User: The target is the bacterial chromosomal replication initiator DnaA C-terminal domain-containing protein, and the binder is a nanobody.
Target sequence: MSIDQVLSAVSEHTGVSVDRIIGKRRDQATAEARRIAMYMLREDAHLTSTRVGQAIGGKDHSTVLYAQKRFEQLMEIDSSKRDHLAAIRNILTRSRRVPTQAH
Starting nanobody, with both chains numbered sequentially: DVQLVESGGGLVNPGGSLRLSCAASGRTSSIKASGWFRQAPGKEREFVVAIRRDGKTFDAVSLEGRFTISRDNAKNTVYLQINSLRPEDTAVYYCASSVFNDGFDDILVDDMDYWGQGTLVTVSS

Predicted starting complex, target first:
């Protein structure tokens, strides 16, 4: 699973462009999309927090770790967060191909 | 727990300035970030400006630097200075605090743990 695949899926679901997700705008919709992207790059793409920070506007790794932890906490109490995540994962499943064994 | 009380709202003319205050009480040492949000009639609550415990400040880019946060630790009070007021700044302004956010520059409504009741700012048209 690539960074571009995750960002495109988040963008499709949220309506926030990839450029805004990796940019510096702090409106609620953009900031939420960015947090979801950070979470999924950690949990679904298995990237390090440093690599995720580099992909998302040059954020420090501590920013990524906080976003991951906070989104996990919110999913415990807010089903809409879980619903957003499930919907984005469904988009990824439809757009992904089975990885080849080639290097 | 933390209690937050806003003050300083009112009616102002366009181009004017206003200073809002947010006095915090209770377990104020647990606060890692403080900020201001606003909600105009018929709209969702939006981020305005925040300050972290380390003193770094963050603002909404769309507000063009007209909103400045400051903090007086001796009084457990944060301030919002609003300059060059416009009719679209008419809203209820809310003070909020977080006990989690000490490393972030993205400030979301659901990151805030405590909220004040709000103070109304009306800019005449």
């Amino acid at each position: 699973m690539s960074i571009d695949q995750v960002l495109s899926a988040v963008s499709e679901h949220t309506g926030v462009s990839v450029d805004r997700i990796i940019g510096k705008r702090r409106d609620q919709a953009t900031a939420e999309a960015r947090r979801i992207a950070m979470y999924m790059l950690r949990e679904d793409a298995h990237l390090t927090s440093t690599r995720v920070g580099q992909a998302i506007g040059g954020k420090d790794h501590s920013t990524v770790l906080y976003a991951q932890k906070r989104f996990e906490q919110l999913m415990e109490i807010d089903s809409s967060k879980r619903d957003h995540l499930a919907a984005i994962r469904n988009i990824l499943t439809r757009s992904r191909r089975v990885p080849t064994q080639a290097h | 727990d933390v209690q937050l009380v806003e003050s300083g709202g009112g009616l102002v003319n366009p181009g004017g300035s206003l200073r809002l205050s947010c006095a915090a009480s209770g377990r104020t040492s647990s606060i890692k970030a403080s900020g201001w949000f606003r909600q105009a009639p018929g709209k969702e609550r939006e981020f305005v400006v925040a300050i972290r415990r380390d003193g770094k400040t963050f603002d909404a880019v769309s507000l063009e630097g007209r909103f400045t946060i400051s903090r007086d630790n001796a009084k457990n009070t944060v301030y919002l200075q609003i300059n060059s007021l416009r009719p679209e700044d008419t809203a209820v302004y809310y003070c909020a605090s977080s006990v989690f956010n000490d490393g972030f520059d993205d400030i979301l409504v659901d990151d805030m743990d405590y909220w004040g009741q709000g103070t109304l700012v009306t800019v005449s048209s």
Nothing here was tested at the bench: the structures and every effect on binding are computed predictions.

User: Trial 1 makes two mutations in the long CDR3 loop, L108T and D110N. Classify their joint effect on binding to the target as increased, decreased, or unchanged.

Advisor: Decreased, and by a wide margin, in the prediction. The starting design remains the current lead. There, the binder's L108 lies against the target's Q28, A31, E32 and R35, while its D110 forms salt bridges with R35 and K81, despite sitting near the like-charged E32. The mutant's pose is too uncertain to show what replaces these contacts. A likely reason is that T108 offers less greasy surface and N110 has no charge for the target's basic residues, though the pair can't be separated.

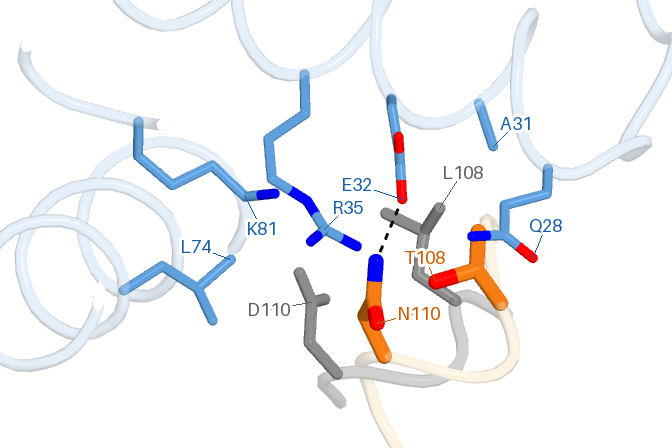
Close-up of L108T and D110N, with old side chains gray, new ones orange, and target residues Q28, A31, E32, R35, L74 and K81 blue. The close-ups each come from a single predicted structure, whose polar contacts are dashed; the text follows the consensus of the predictions, so the two can differ.

User: Trial 2 pairs F58M in CDR2 with D106S in CDR3. How do these substitutions alter the interaction between the binder and the target?

Advisor: The interaction is greatly diminished, according to the model, so the lead doesn't change. F58 only grazes the target's R26. D106 does more: it rests on A31 and R34 and forms a salt bridge with R34. No reliable pose emerges for the mutant. Serine is uncharged and can't keep that salt bridge, which probably makes D106S the costlier change, but the trial doesn't isolate it.

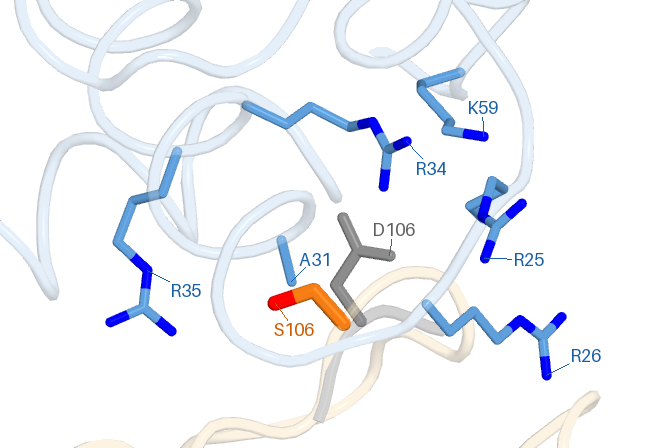
Close-up of D106S, with target residues R25, R26, A31, R34, R35 and K59.

User: Trial 3 shrinks two CDR3 side chains with N101A and F104V. Weaker or stronger: the binder with both?

Advisor: Neither; predicted binding stays about the same, and the mutations aren't carried forward. A101 still touches the target's Y66, as N101 did. V104 also keeps Y66 but gives up F104's contacts with T63 and A67. Elsewhere, the binder's F58 now packs against R26, while I107 loses its backbone hydrogen bond to Q28 and D110 its salt bridge with R35. The retained contact with Y66 may be part of why so little changes overall.

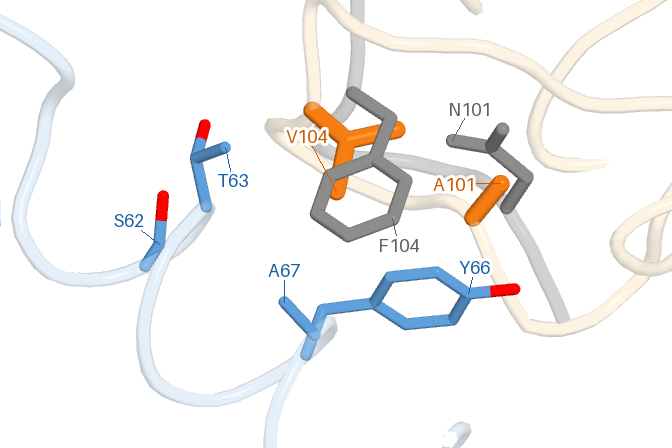
Close-up of N101A and F104V, with target residues S62, T63, Y66 and A67.

User: Trial 4 returns to the lead and changes two neighbors in CDR3, F104Y and D105I. Is binding increased, decreased, or unchanged?

Advisor: Decreased, with a large predicted loss; the lead stands. F104 sits against the target's T63, Y66 and A67. D105 forms salt bridges with R26 and K59, and its backbone hydrogen-bonds to R26. The mutant's placement is unclear. Isoleucine has no charge to offer those two basic residues, which plausibly hurts. Whether the hydroxyl added by F104Y also matters can't be told from this pair.

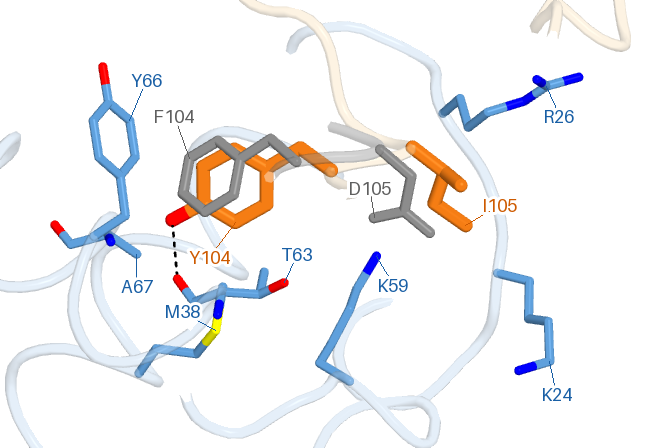
Close-up of F104Y and D105I, with target residues K24, R26, M38, K59, T63, Y66 and A67.

User: Trial 5 tries V99P and N101D, both near the start of CDR3. How do they alter the interaction?

Advisor: They leave it essentially unaltered in the prediction, and the lead is kept as it was. V99 has no steady contact with the target, and neither does P99. N101 touches the target's Y66, a contact D101 loses. Away from the mutations, F58 gains packing on R26 and D110 loses its salt bridge with R35. It seems that N101's contact with Y66 contributes little here, or that its loss is offset.

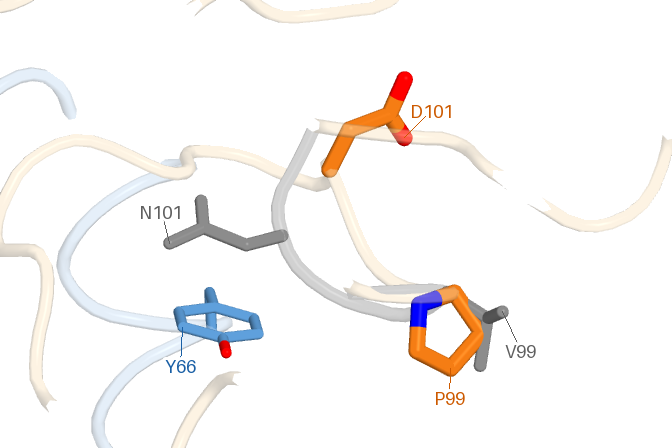
Close-up of V99P and N101D, with target residue Y66.

User: Trial 6 combines F104Y with D106L, again in CDR3. Weaker or stronger?

Advisor: Much weaker, as predicted, so neither mutation is kept. In the lead, F104 packs on the target's T63, Y66 and A67, while D106 packs on A31 and R34 and pairs its negative charge with R34. The new contacts can't be read with any confidence. Leucine may still offer bulk, but it can't replace the charge, which is one probable reason for the loss. F104Y could also contribute.

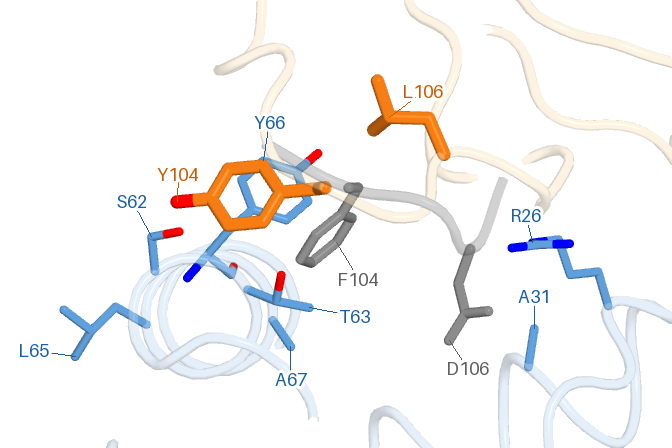
Close-up of F104Y and D106L, laid onto the earlier design's pose, with target residues R26, A31, S62, T63, L65, Y66 and A67.

User: Trial 7 makes F104V and D105Y in the same loop. Classify the effect on binding as increased, decreased, or unchanged.

Advisor: Decreased, by prediction, though less severely than a collapse; the current lead holds. F104 contributes packing on the target's T63, Y66 and A67, and D105 the salt bridges with R26 and K59. The model gives no trustworthy view of the mutant's contacts. F104V was tolerated alongside N101A in trial 3, so suspicion falls on D105Y, whose side chain is bulky and uncharged. That remains an inference.

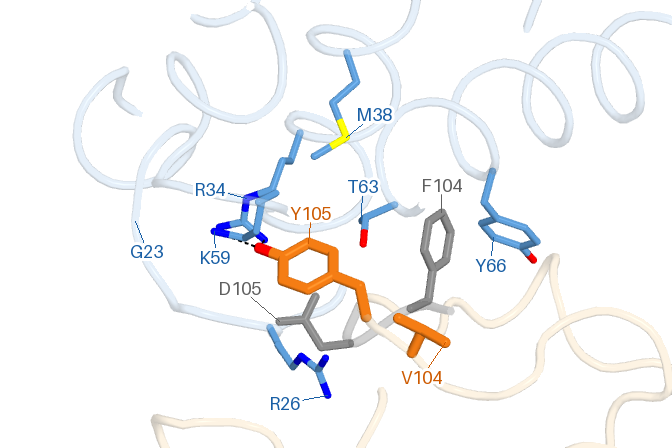
Close-up of F104V and D105Y, with target residues G23, R26, R34, M38, K59, T63 and Y66.

User: Trial 8 puts D105Y together with D111P, farther along CDR3. What happens to the interaction?

Advisor: It is strongly diminished in the model, and the lead is unchanged. Two acidic side chains disappear at once: D105, which bridges to the target's R26 and K59, and D111, which bridges to R35 and R70. No dependable pose shows what tyrosine and proline do instead. Losing negative charge against four basic residues is a reasonable explanation, but the shares of the two mutations are unknown.

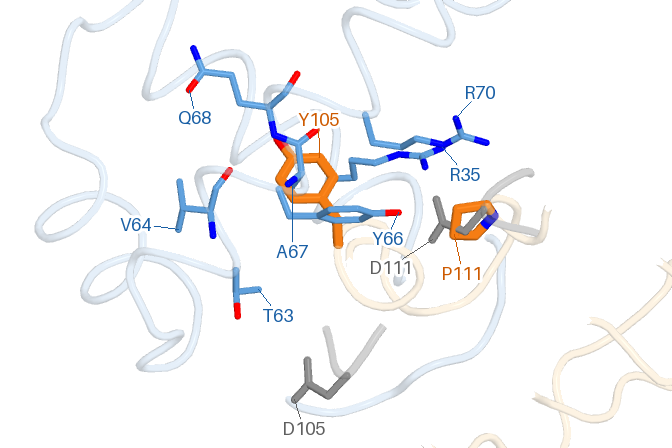
Close-up of D105Y and D111P, laid onto the earlier design's pose, with target residues R35, T63, V64, Y66, A67, Q68 and R70.

User: Trial 9 makes L108I and M112F, both in CDR3. Weaker or stronger: the binder with these two?

Advisor: Stronger, by a large predicted margin, so both mutations are carried forward into a new current lead. I108 keeps all of L108's packing, on the target's Q28, A31, E32 and R35. M112 had no steady contact; F112 just reaches R70. The binder's E44 now packs on Q28, though near the like-charged D27, and D106 gains a backbone hydrogen bond to R35. Against that, F47 loses R26, D106 its packing on R34, and I107 its backbone bond to Q28. These mixed changes don't clearly explain so large a gain.

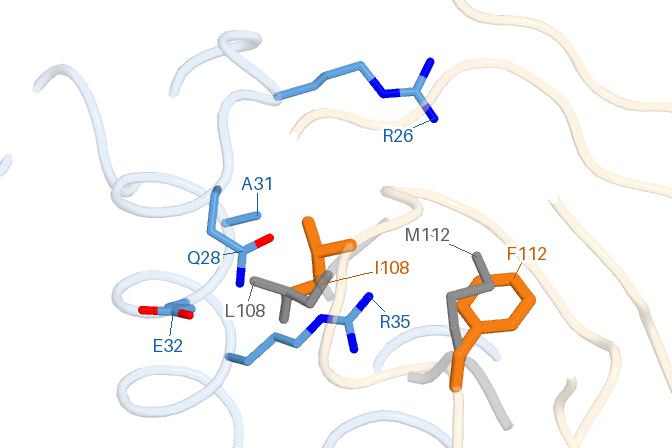
Close-up of L108I and M112F, with target residues R26, Q28, A31, E32 and R35.

User: Trial 10 starts from that lead and tries G103D and I108F. Is binding increased, decreased, or unchanged?

Advisor: Decreased, and heavily, in the prediction; the lead keeps G103 and I108. G103 has no steady target contact in this lead, whereas I108 packs on the target's Q28, A31, E32 and R35. The mutant's pose is not settled. Phenylalanine is larger than isoleucine and may not fit the same space, but G103D also adds a charged side chain where there was none, so the cause stays open.

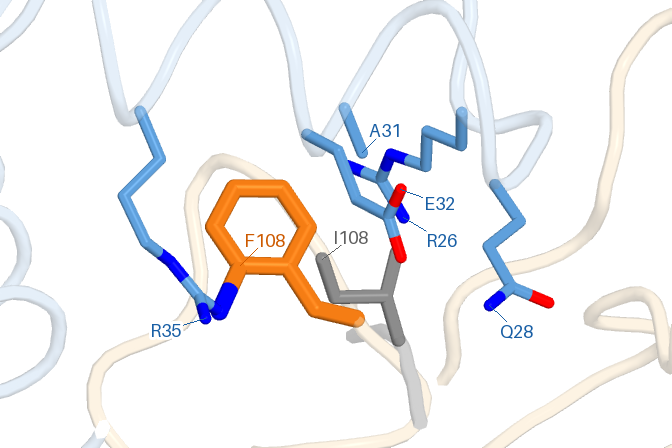
Close-up of I108F, with target residues R26, Q28, A31, E32 and R35.

User: Trial 11 replaces two neighboring acids, D110S and D111P. How does this alter the interaction?

Advisor: The model has it greatly diminished, and both acids stay. In the current lead, D110 forms a salt bridge with the target's K81, packs on L74 and hydrogen-bonds to R70 through its backbone, all while close to the like-charged E32. D111 bridges to R35 and hydrogen-bonds to Y66. What the mutant does at these points is uncertain. Neither serine nor proline carries a charge, so both salt bridges must go, a likely source of the loss.

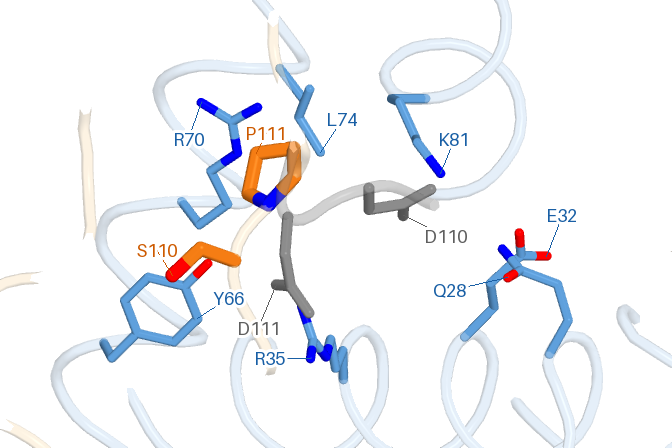
Close-up of D110S and D111P, laid onto the earlier design's pose, with target residues Q28, E32, R35, Y66, R70, L74 and K81.

User: Trial 12 brings in two aromatic residues, D105F and D110Y. Weaker or stronger?

Advisor: Far weaker in the prediction; the lead is retained. D105 bridges to the target's K59, packs on K59 and T63, and holds R26 through its backbone. D110 bridges to K81 and packs on L74. The pose offers no firm replacement for these contacts. Aromatic bulk doesn't supply the negative charge that faces K59 and K81, which fits the result without showing which mutation costs more.

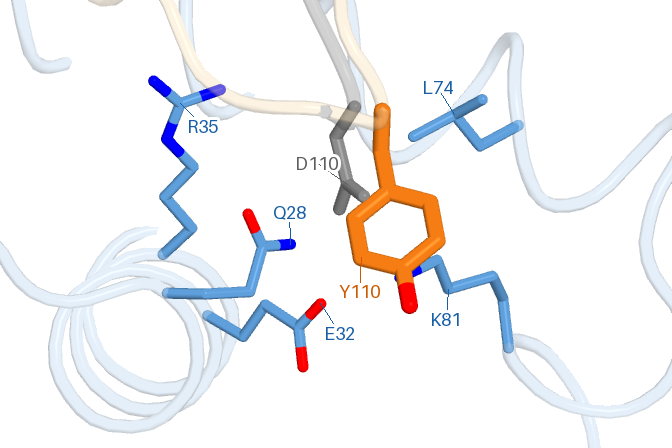
Close-up of D110Y, laid onto the earlier design's pose, with target residues Q28, E32, R35, L74 and K81.

User: Trial 13 enlarges two nonpolar CDR3 side chains with F100W and V109L. Classify the effect on binding.

Advisor: Decreased, with a large loss expected, so the lead stays put. F100 packs on the target's Y66, K69, R70 and Q73. V109 packs on Q28 and also hydrogen-bonds to it through its backbone. The mutant can't be placed confidently. Both new side chains are nonpolar but larger, so crowding is a possible reason; the trial can't say at which position.

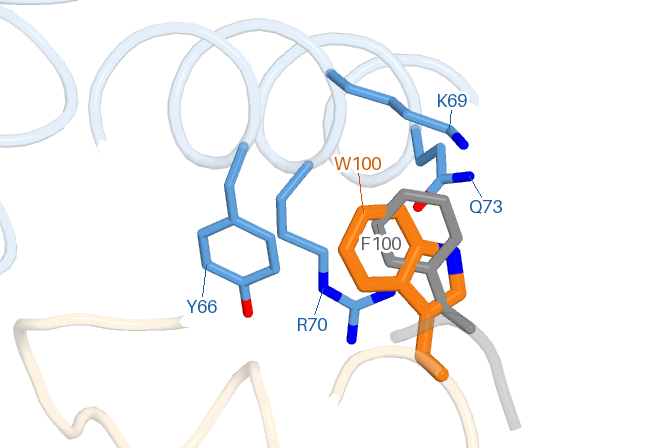
Close-up of F100W, with target residues Y66, K69, R70 and Q73.

User: Trial 14 pairs K32E in CDR1 with D102P in CDR3. What do they do to the interaction?

Advisor: It is enhanced, plainly, in the prediction, and both mutations join the current lead. Position 32 has no steady target contact before or after. D102 has none either, but P102 packs on the target's Y66. That new nonpolar contact with an aromatic residue is a plausible contributor. K32E's part remains unknown, since no trial tests it alone.

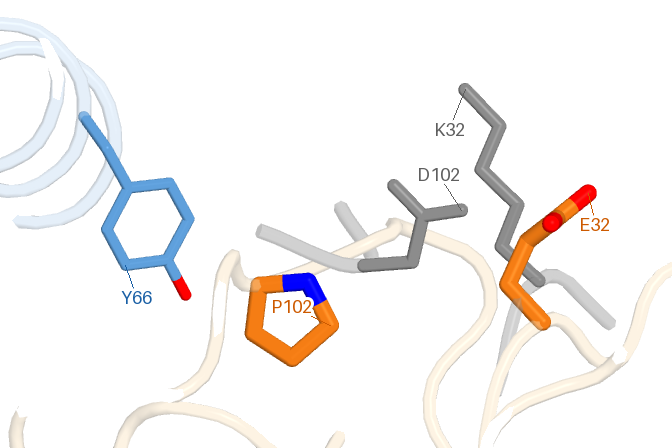
Close-up of K32E and D102P, with target residue Y66.

User: Trial 15 tries S34N in CDR1 with D105E in CDR3, where the charge is kept but the side chain grows. Weaker or stronger?

Advisor: Weaker, the model predicts, so S34 and D105 remain in the lead. Position 34 has no steady contact either way. E105 keeps the backbone hydrogen bond to the target's R26, the salt bridge with K59 and the packing on T63. It even adds a hydrogen bond to T63, but loses its packing on K59. The longer side chain may fit less well, though these contacts alone don't fully account for the drop.

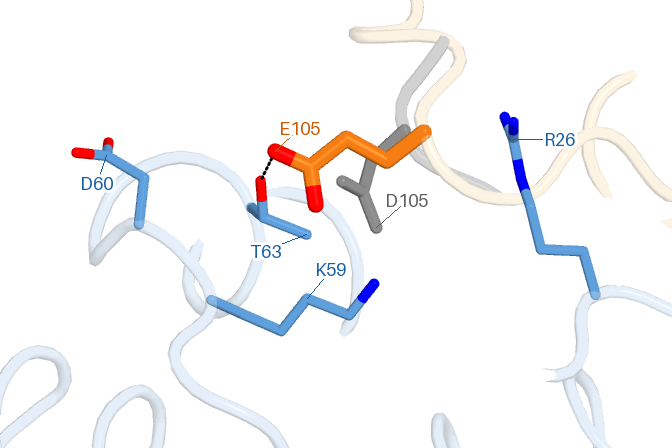
Close-up of D105E, with target residues R26, K59, D60 and T63.

User: Trial 16 pairs D105E with F104L. Is binding increased, decreased, or unchanged?

Advisor: Decreased, by a wide predicted margin; the lead is untouched. F104 merely brushes the target's R26 in this lead, and L104 gains packing on R35, T63 and Y66. Yet E105 is left with only faint contact with R26 and K59, in place of D105's salt bridge, packing and backbone hydrogen bond. P102 also lets go of Y66. The new packing apparently doesn't compensate for those losses.

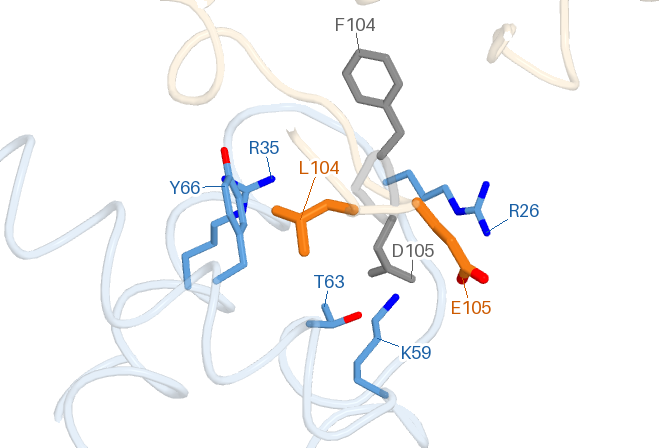
Close-up of F104L and D105E, with target residues R26, R35, K59, T63 and Y66.

User: Trial 17 keeps D105 and makes F58G in CDR2 with F104L in CDR3. How do they alter the interaction?

Advisor: They diminish it severely, by the model's estimate, and are not kept. F58 has no steady contact in this lead, nor does G58. L104 gains a backbone hydrogen bond to the target's R26. Meanwhile D105 loses its packing on K59 and T63, and D106 its salt bridge with R26. The likely harm is indirect, through these neighboring acids, but which mutation causes it is unclear.

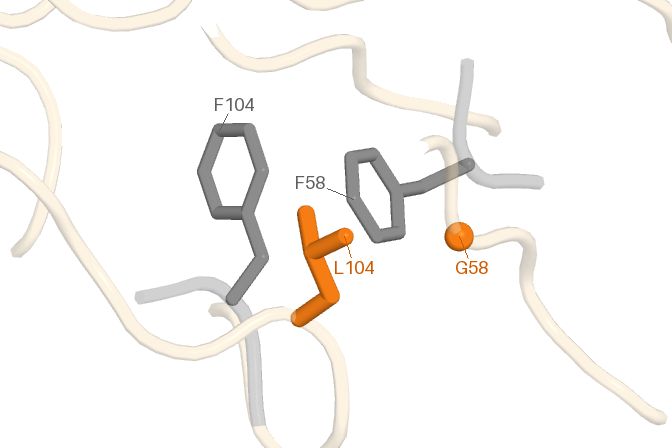
Close-up of F58G and F104L, with no target residue close enough to be drawn.

User: Trial 18 combines F58G with D105E. Weaker or stronger?

Advisor: Much weaker, in the prediction, so the lead carries on as before. Position 58 again makes no steady contact in either form. D105's salt bridge with the target's K59, its packing on K59 and T63, and its backbone hydrogen bond to R26 all give way to slight contact with R26, R35, K59 and T63. Keeping the charge is evidently not enough if the longer side chain doesn't settle, though F58G may share the blame.

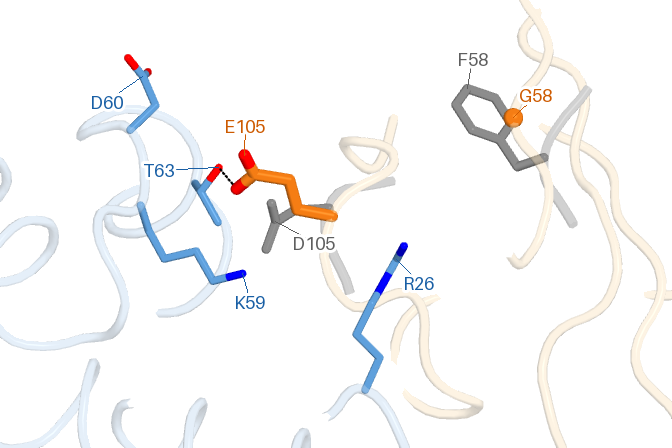
Close-up of F58G and D105E, with target residues R26, K59, D60 and T63.

User: Trial 19 makes N101D and G103P, either side of P102. Classify the effect on binding as increased, decreased, or unchanged.

Advisor: Decreased, according to the prediction, and neither mutation is adopted. N101's faint touch on the target's Y66 disappears with D101. P103 gains packing on T63 and Y66, but D106 loses its salt bridge with R26. The lost charge pairing may outweigh the added nonpolar contact; the trial can't assign the loss to one mutation.

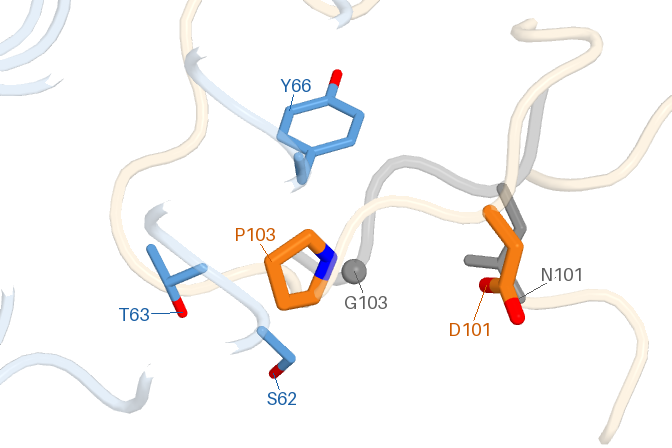
Close-up of N101D and G103P, with target residues S62, T63 and Y66.

User: Which design is the overall best, and how does it differ from the start?

Advisor: It is the lead set in trial 14, which is the starting nanobody with K32E, D102P, L108I and M112F. Its predicted binding is far stronger than the starting design's.
Final nanobody: DVQLVESGGGLVNPGGSLRLSCAASGRTSSIEASGWFRQAPGKEREFVVAIRRDGKTFDAVSLEGRFTISRDNAKNTVYLQINSLRPEDTAVYYCASSVFNPGFDDIIVDDFDYWGQGTLVTVSS

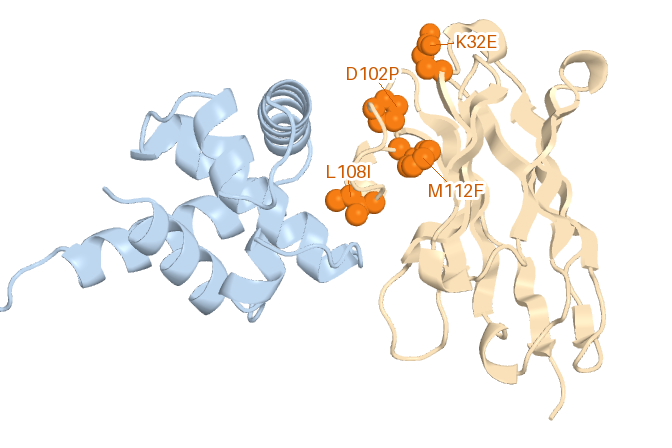
The whole final complex, with the target pale blue, the binder pale orange, and the side chains that differ from the start as orange spheres.

User: So what does this target want from a binder?

Advisor: The predictions favor a CDR3 loop rich in acids, set against the target's basic residues. In the final model, D105 pairs with K59, D106 with R26, R34 and K59, D110 with K81, D111 with R35, and D113 with R70. Every trial that replaces D105, D106, D110 or D111 is predicted to weaken binding, always alongside a second mutation. At 105, charge alone doesn't suffice: glutamate does worse than aspartate in all three of its pairings.

Between the acids, position 108 wants a nonpolar side chain of moderate size against Q28, A31, E32 and R35. Isoleucine is in the best design, while threonine and phenylalanine appear only in losing pairs. V109 adds packing and a backbone hydrogen bond to Q28; its one replacement, leucine, fails together with F100W. P102 suits Y66, although its benefit was never separated from K32E, just as L108I was never separated from M112F.

Some positions seem more forgiving. In the starting design, N101 accepts alanine or aspartate, and V99 accepts proline, with little predicted change. F104 tolerates valine once, but tyrosine and leucine there occur only in losing pairs.

What the predictions advise against is swapping the CDR3 acids for neutral, greasy or aromatic residues, lengthening D105, or changing G103 to aspartate or proline. New packing is no guarantee either: F104L and G103P both gain contacts in trials where the acids lose theirs, and predicted binding falls. A sensible next step would be to test the paired mutations singly, then measure binding.